Sequence changes in a minibinder against phospholipase A2 inhibitor A1

The target is the C-type lectin domain of phospholipase A2 inhibitor A1 from Bothrops neuwiedi.

Target sequence: LKGSFLIVHKARSFGSGSERMYVTNKEIKNFEALRQICEQADGHIPSPQLENQNKAFANVLERHGKEAYLVVGDSANFTNWAAGEPNKAAGACVKADTHGSWHSASCDDNLLVVCE

Starting binder sequence: SYRLQRLFLRGILRDVRDFSKDDLREVILSAKDSAKNIQDDNPGVLFDFTIFAQDPLDIDSIEDLRRKVRRVIRNLIRFLDRVDAQ

Co-folded model of the target and the binder:
Amino acid sequence: LKGSFLIVHKARSFGSGSERMYVTNKEIKNFEALRQICEQADGHIPSPQLENQNKAFANVLERHGKEAYLVVGDSANFTNWAAGEPNKAAGACVKADTHGSWHSASCDDNLLVVCE
Amino acid sequence: SYRLQRLFLRGILRDVRDFSKDDLREVILSAKDSAKNIQDDNPGVLFDFTIFAQDPLDIDSIEDLRRKVRRVIRNLIRFLDRVDAQ
Repeated sequence: LKGSFLIVHKARSFGSGSERMYVTNKEIKNFEALRQICEQADGHIPSPQLENQNKAFANVLERHGKEAYLVVGDSANFTNWAAGEPNKAAGACVKADTHGSWHSASCDDNLLVVCE
Repeated sequence: SYRLQRLFLRGILRDVRDFSKDDLREVILSAKDSAKNIQDDNPGVLFDFTIFAQDPLDIDSIEDLRRKVRRVIRNLIRFLDRVDAQ
């Protein structure tokens, strides 16, 4: 069903910046479950493309003390890889830490659900 | 345009009575971070941050928290209206 994240999940924790919104229902899920949750809420997995978008995303992560998945955009000039990243040996997915730095990650890790 | 963000915020106003004290405090903190980020992106439109001077952990009454959330969210919606109108 289509709808805002609030309608589907009654989200009450969020970050906004550069005309994007990042919301969490505080659940902890792997990448596939996250994809379904965000799509059912008529959103998508976070894909920050500007510094202030990544900051808004990171504010949510810092507030909850947890990491979350993101998808790197195909044409994005903005990246925020941590030192030594990406490291494909760590996994095919990408996560952000509580500071907003990006790391390669296993798609099977259970991380904070954040949708854009 | 911040239209989707305003719709989300109006949803919070609709549901404020359903939130726990901790959730109400979370909304206030989320709104503070969001106002700061949006202000940084839009320096020509000012948000009055004095509404955030009180720590939400210091508000013990659920009715006081509901009242505060309503004020904060309405102010944020009005701020987004001004940003879109510039």

All structures and binding outcomes described here are computational predictions, not experimental observations.

The first variant carries S30D in binder helix 2, where the serine rests against target F14 and hydrogen-bonds to its backbone and to target R63. Its predicted grip on the target is much tighter than before, and it becomes the running best. D30 keeps the F14 contacts, adds a hydrogen bond to target S13 and forms a salt bridge with R63. Binder Y2 gains a bond to the target S18 backbone, while binder V27 loses its packing against target R12. In this design, a short acid probably suits the neighboring positive charge and hydrogen-bond donors.

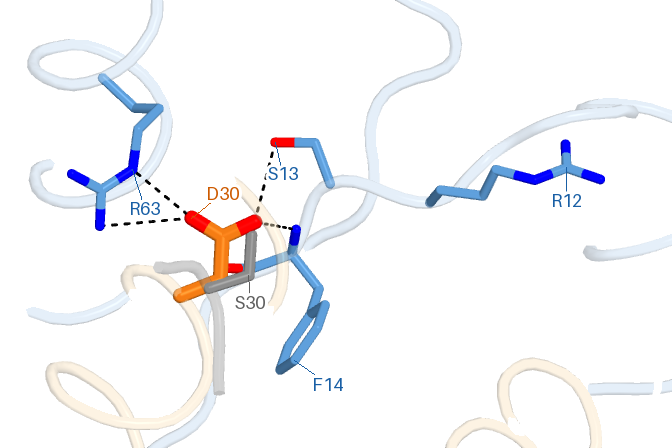
S30D with target R12, S13, F14 and R63, showing the old side chain in gray, the new one in orange and target residues in blue. The close-ups each come from a single predicted structure, whose polar contacts are dashed; the text goes by what most predictions agree on, which may be fewer bonds.

The next variant combines D33L, S34H and N37Q in helix 2. Binder D33 forms a salt bridge with target R63, S34 and N37 hydrogen-bond to the target S16 backbone, and D33 and N37 also contact target N59. Binding is predicted to be greatly weakened relative to the running best. No reliable bound arrangement emerges. Losing the charge pair and enlarging closely fitted polar residues could both contribute.

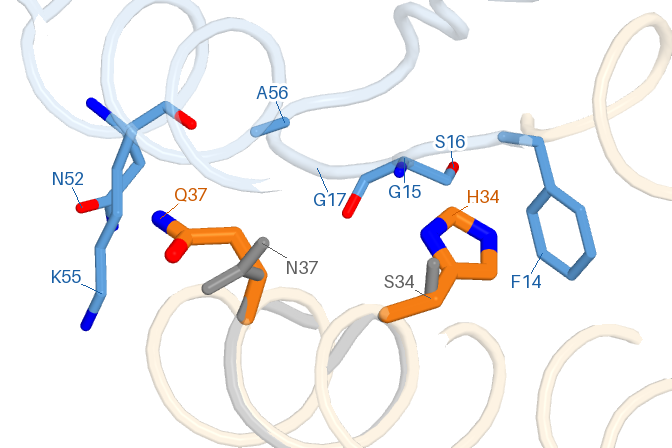
S34H and N37Q, superimposed on the earlier design's pose, near target F14, G15, S16, G17 and N52.

F19Y adds a hydroxyl to a binder loop residue that lies against target R12. For this variant, the computed strength of binding shrinks, and the change is dropped. Y19 still lies against R12, so the contacts do not explain the loss.

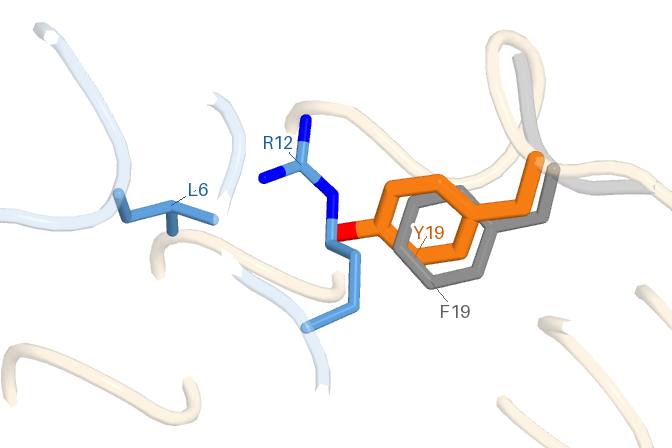
F19Y with target L6 and R12.

R14A shortens a residue of binder helix 1 that has no lasting contact with the target. The modelled grip is much looser than before, and the binder cannot be placed with confidence. No lost contact of R14 accounts for this, although the arginine may support the binder's own fold or charge balance.

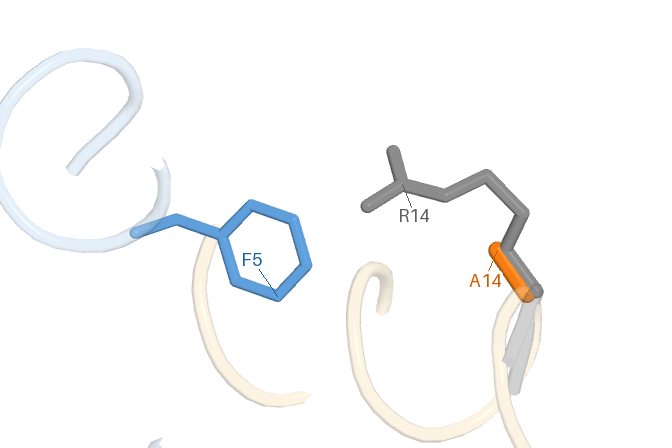
R14A, overlaid on the earlier design's pose, near target F5.

F19Y is next paired with I38P in helix 2. Binder F19 sits against target R12, while I38 only grazes target S16 and G17. The prediction is for greatly weakened binding, with no dependable structure of the complex. Proline lacks the backbone NH that a helix needs and may distort helix 2, but F19Y is already unfavorable alone in this design.

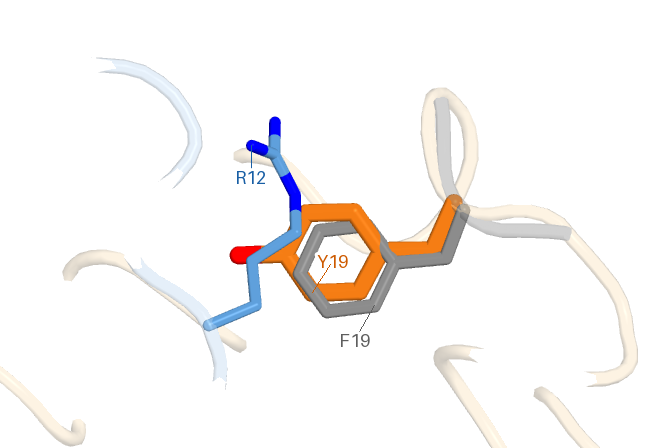
F19Y, placed on the earlier design's pose, beside target R12.

Another variant combines Q5L in helix 1 with S34V and D41A in helix 2. Binder Q5 hydrogen-bonds to the target E19 backbone and contacts target M21, S34 bonds to the target S16 backbone, and D41 bonds to target S18 and N52. The expected strength of binding shrinks sharply. L5 still contacts M21, but V34 and A41 make no stable contact. The binder shifts, and its Y2 loses its bonds to the target backbone while its D40 loses a salt bridge with target K55. Removing several polar anchors together is a plausible cause.

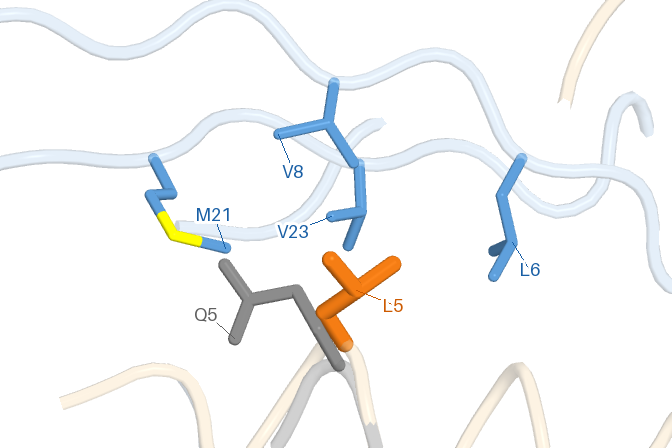
Q5L, with the old binder superimposed on the new pose, near target L6, V8, M21 and V23.

L4R and D41E are then made together. Binder L4, in helix 1, brushes target M21, and D41 packs and hydrogen-bonds with target S18 and N52. The predicted grip is tighter than before, and both changes join S30D in the running best. R4 lightly contacts target M21, D42, G43 and E116, and E41 keeps the aspartate's partners. Binder I38 now packs against target S16, while binder D84 comes near the similarly charged target E19. The arginine may benefit from its acidic neighbors, or the longer glutamate may reach its partners more easily, but neither is tested alone.

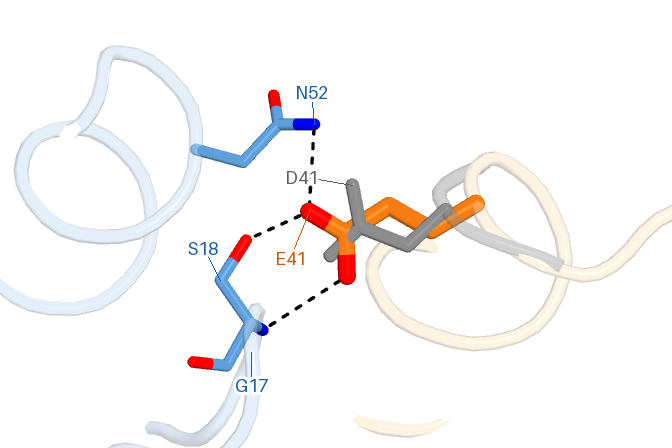
D41E with target G17, S18 and N52.

The following variant carries Q5M and D30R. Binder Q5 contacts target M21 and bonds to the backbone of target E19 and R20, while D30 engages target S13, F14 and R63. Binding is computed to be greatly weakened relative to the running best, and the binder's placement is uncertain. An arginine facing R63 would replace attraction with repulsion, although the loss of the glutamine's hydrogen bonds may also matter.

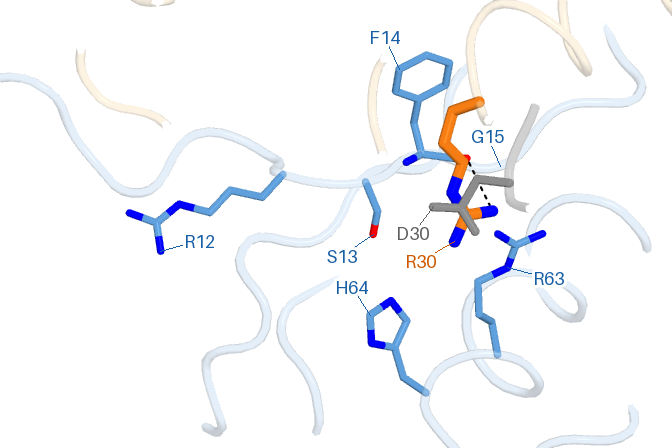
D30R with target R12, S13, F14, G15, R63 and H64.

Q5L is next combined with S34A and D81R. Binder Q5 contacts target E19, R20 and M21, S34 bonds to the target S16 backbone, and D81 in helix 3 has no regular target partner. For this variant, the predicted strength of binding grows, and all three changes enter the running best. L5 packs against target F14, S16 and M21, A34 just reaches F14 and S16, and R81 stays out of steady contact. Binder R4 settles against M21, while I38 loses its packing with S16. Leucine plausibly suits this largely nonpolar patch, but its presence in the earlier losing variant suggests that the accompanying changes matter.

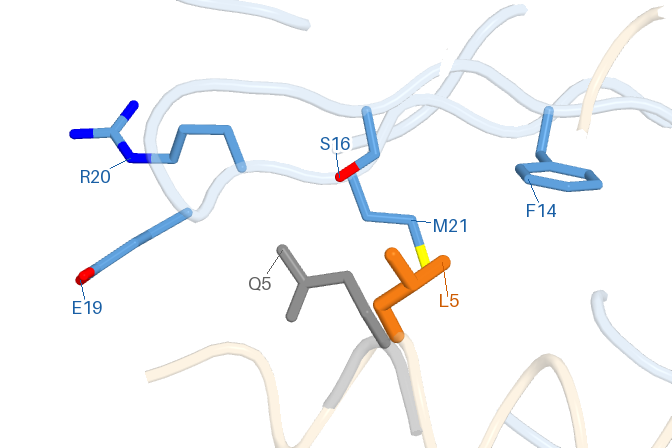
Q5L with target F14, S16, E19, R20 and M21.

A31L in helix 2 is tried with F79Y and the reversion R81D in helix 3. Binder A31 skims target F14, and the other two have no persistent target contact. The modelled grip is looser than before. L31 packs against F14, but binder L9 and I12 lose their hold on that ring, and binder F8 loses target A11. The leucine may crowd helix 1 away, though an effect of the helix 3 changes cannot be excluded.

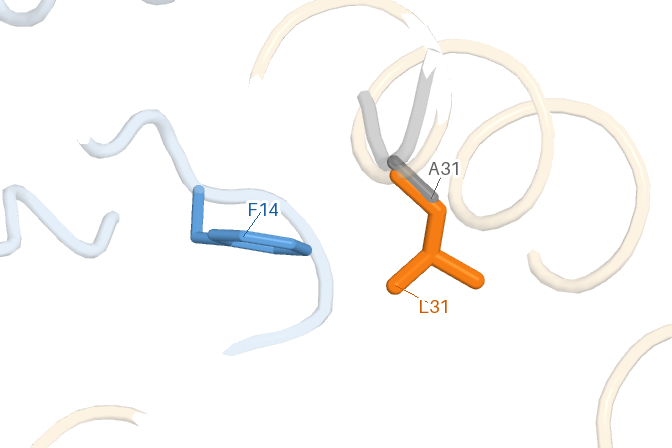
A31L beside target F14.

F19Y is now tried alone on the current running best, where the phenylalanine still rests on target R12. Predicted binding is essentially unchanged, and F19 is retained. Y19 keeps the contact, and binder F8 also reaches R12. The difference from the earlier F19Y result suggests that the hydroxyl's cost depends on the rest of the binder.

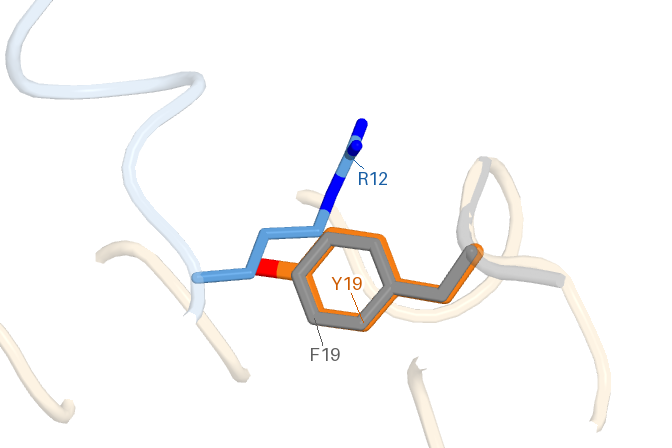
F19Y beside target R12.

G11L and V27I enlarge residues in binder helices 1 and 2. G11 has no consistent target contact, and V27 lightly touches target R12 and F14. The computed strength of binding persists at about the same level, and neither change is kept. L11 only grazes target S4 and L6, and I27 remains as marginal as the valine, so the added bulk probably buries little surface.

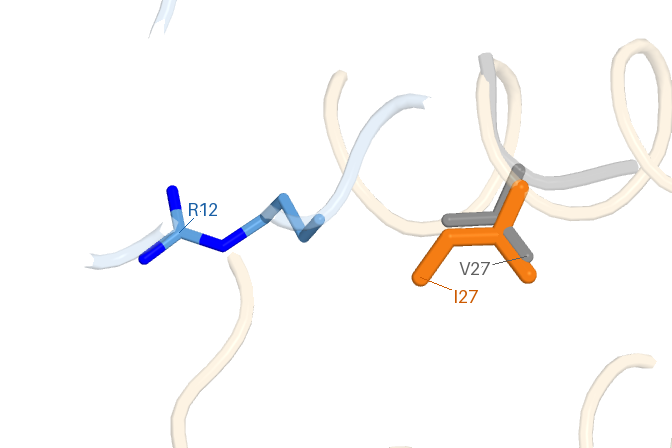
V27I beside target R12.

Y2F is then paired with D30R. Binder Y2, in the N-terminal loop, lies against target E19 and bonds to the backbone of target S18 and E19, while D30 holds target S13, F14 and R63. The expected grip is much looser than before, and no trustworthy bound structure results. Both variants containing D30R fare poorly, which is consistent with repulsion from R63, but the missing tyrosine hydroxyl could contribute here.

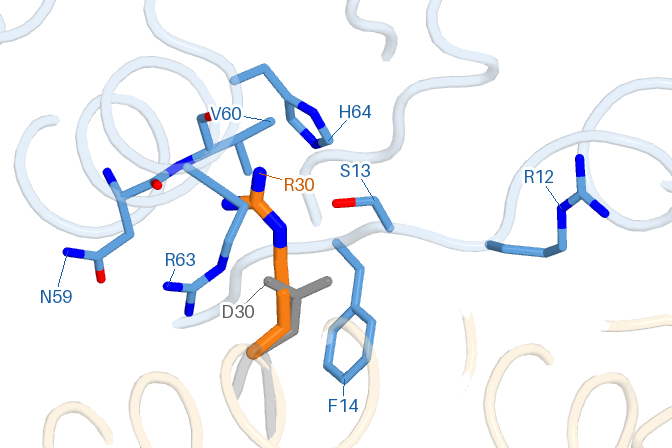
D30R, overlaid on the earlier design's pose, near target R12, S13, F14, N59 and R63.

D30H alone replaces the same aspartate, with its bonds to target S13, F14 and R63. Binding is predicted to be greatly weakened relative to the running best. H30 packs against all three and keeps the bond to the F14 backbone, but lacks the salt bridge and the S13 hydrogen bond. Binder E26 takes up a bond to S13, while binder L29 and N37 lose theirs to target R63 and N59, respectively. The ring is probably too bulky for this site.

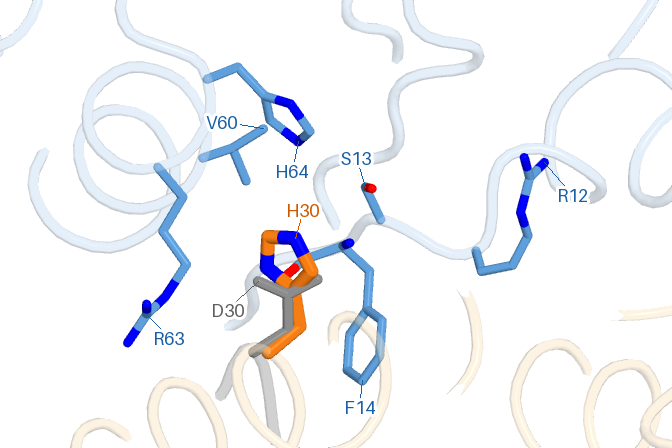
D30H with target R12, S13, F14, V60, R63 and H64.

D30S restores the starting serine in place of the aspartate that links target S13, F14 and R63. The modelled strength of binding persists, and the running best keeps D30. S30 retains the F14 contacts and hydrogen-bonds to R63. Binder E26 and V27 gain packing against target K26 and R12, respectively, while binder L5 loses target S16 and L29 loses R63. The contacts do not clearly explain why the aspartate's earlier advantage disappears. With the later changes present, small size and hydrogen bonding may matter more here than negative charge.

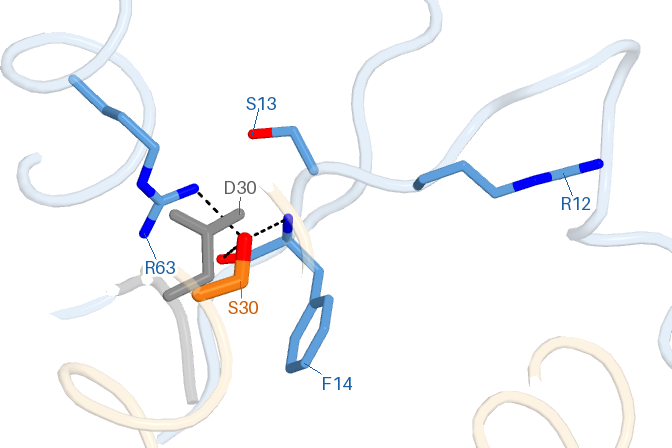
D30S with target R12, S13, F14 and R63.

F19Q replaces the binder's aromatic contact with target R12 by a flexible polar side chain. The predicted grip is no tighter or looser than before, and the change is not adopted. Q19 also lies against R12, suggesting that this contact does not require a ring.

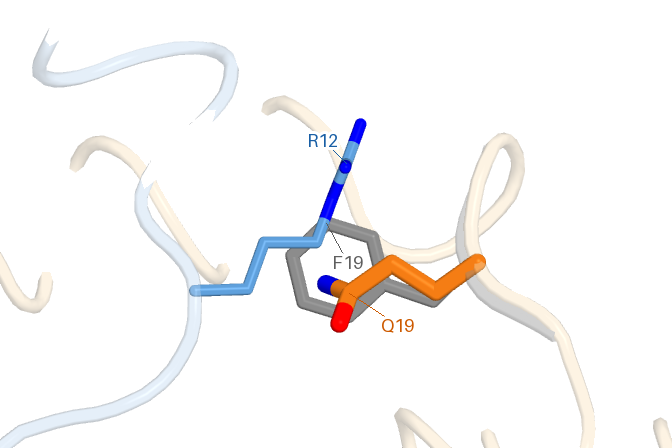
F19Q beside target R12.

The best design overall carries L4R, Q5L, S30D, S34A, D41E and D81R. It is predicted to bind much more strongly than the starting design, and its interface is modelled with confidence.

Final binder sequence: SYRRLRLFLRGILRDVRDFSKDDLREVILDAKDAAKNIQDENPGVLFDFTIFAQDPLDIDSIEDLRRKVRRVIRNLIRFLRRVDAQ

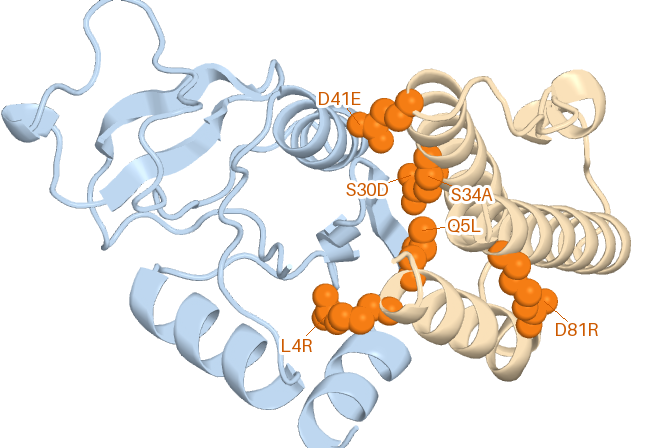
The whole final complex, with the target in pale blue, the binder in pale orange and the side chains that differ from the start as orange spheres.

Against this target, the predictions favor a nonpolar center bordered by polar contacts. Binder L5, F8, L9 and I12 cover target F14, and R4, L5 and F8 meet target M21. Around them, binder Y2, N37 and E41 hydrogen-bond to the target backbone between S16 and E19. The binder's acidic D23, E26, D30 and D33 pair with the target's basic R12, K26 and R63. Binder position 30 has the most direct evidence and favors a small hydrogen-bonding side chain, with aspartate ahead of serine in the starting design and level with it in the final one. Position 19 accepts phenylalanine or glutamine, and tyrosine brings no gain. The support for R4, L5, A34, E41 and R81 comes only from combined changes.

The predictions argue against histidine at binder position 30 and against replacing binder R14 with alanine, despite its lack of steady target contact. Less directly, they disfavor arginine at position 30, proline in helix 2, added bulk at position 31, and removing several polar contacts from helix 2 at once.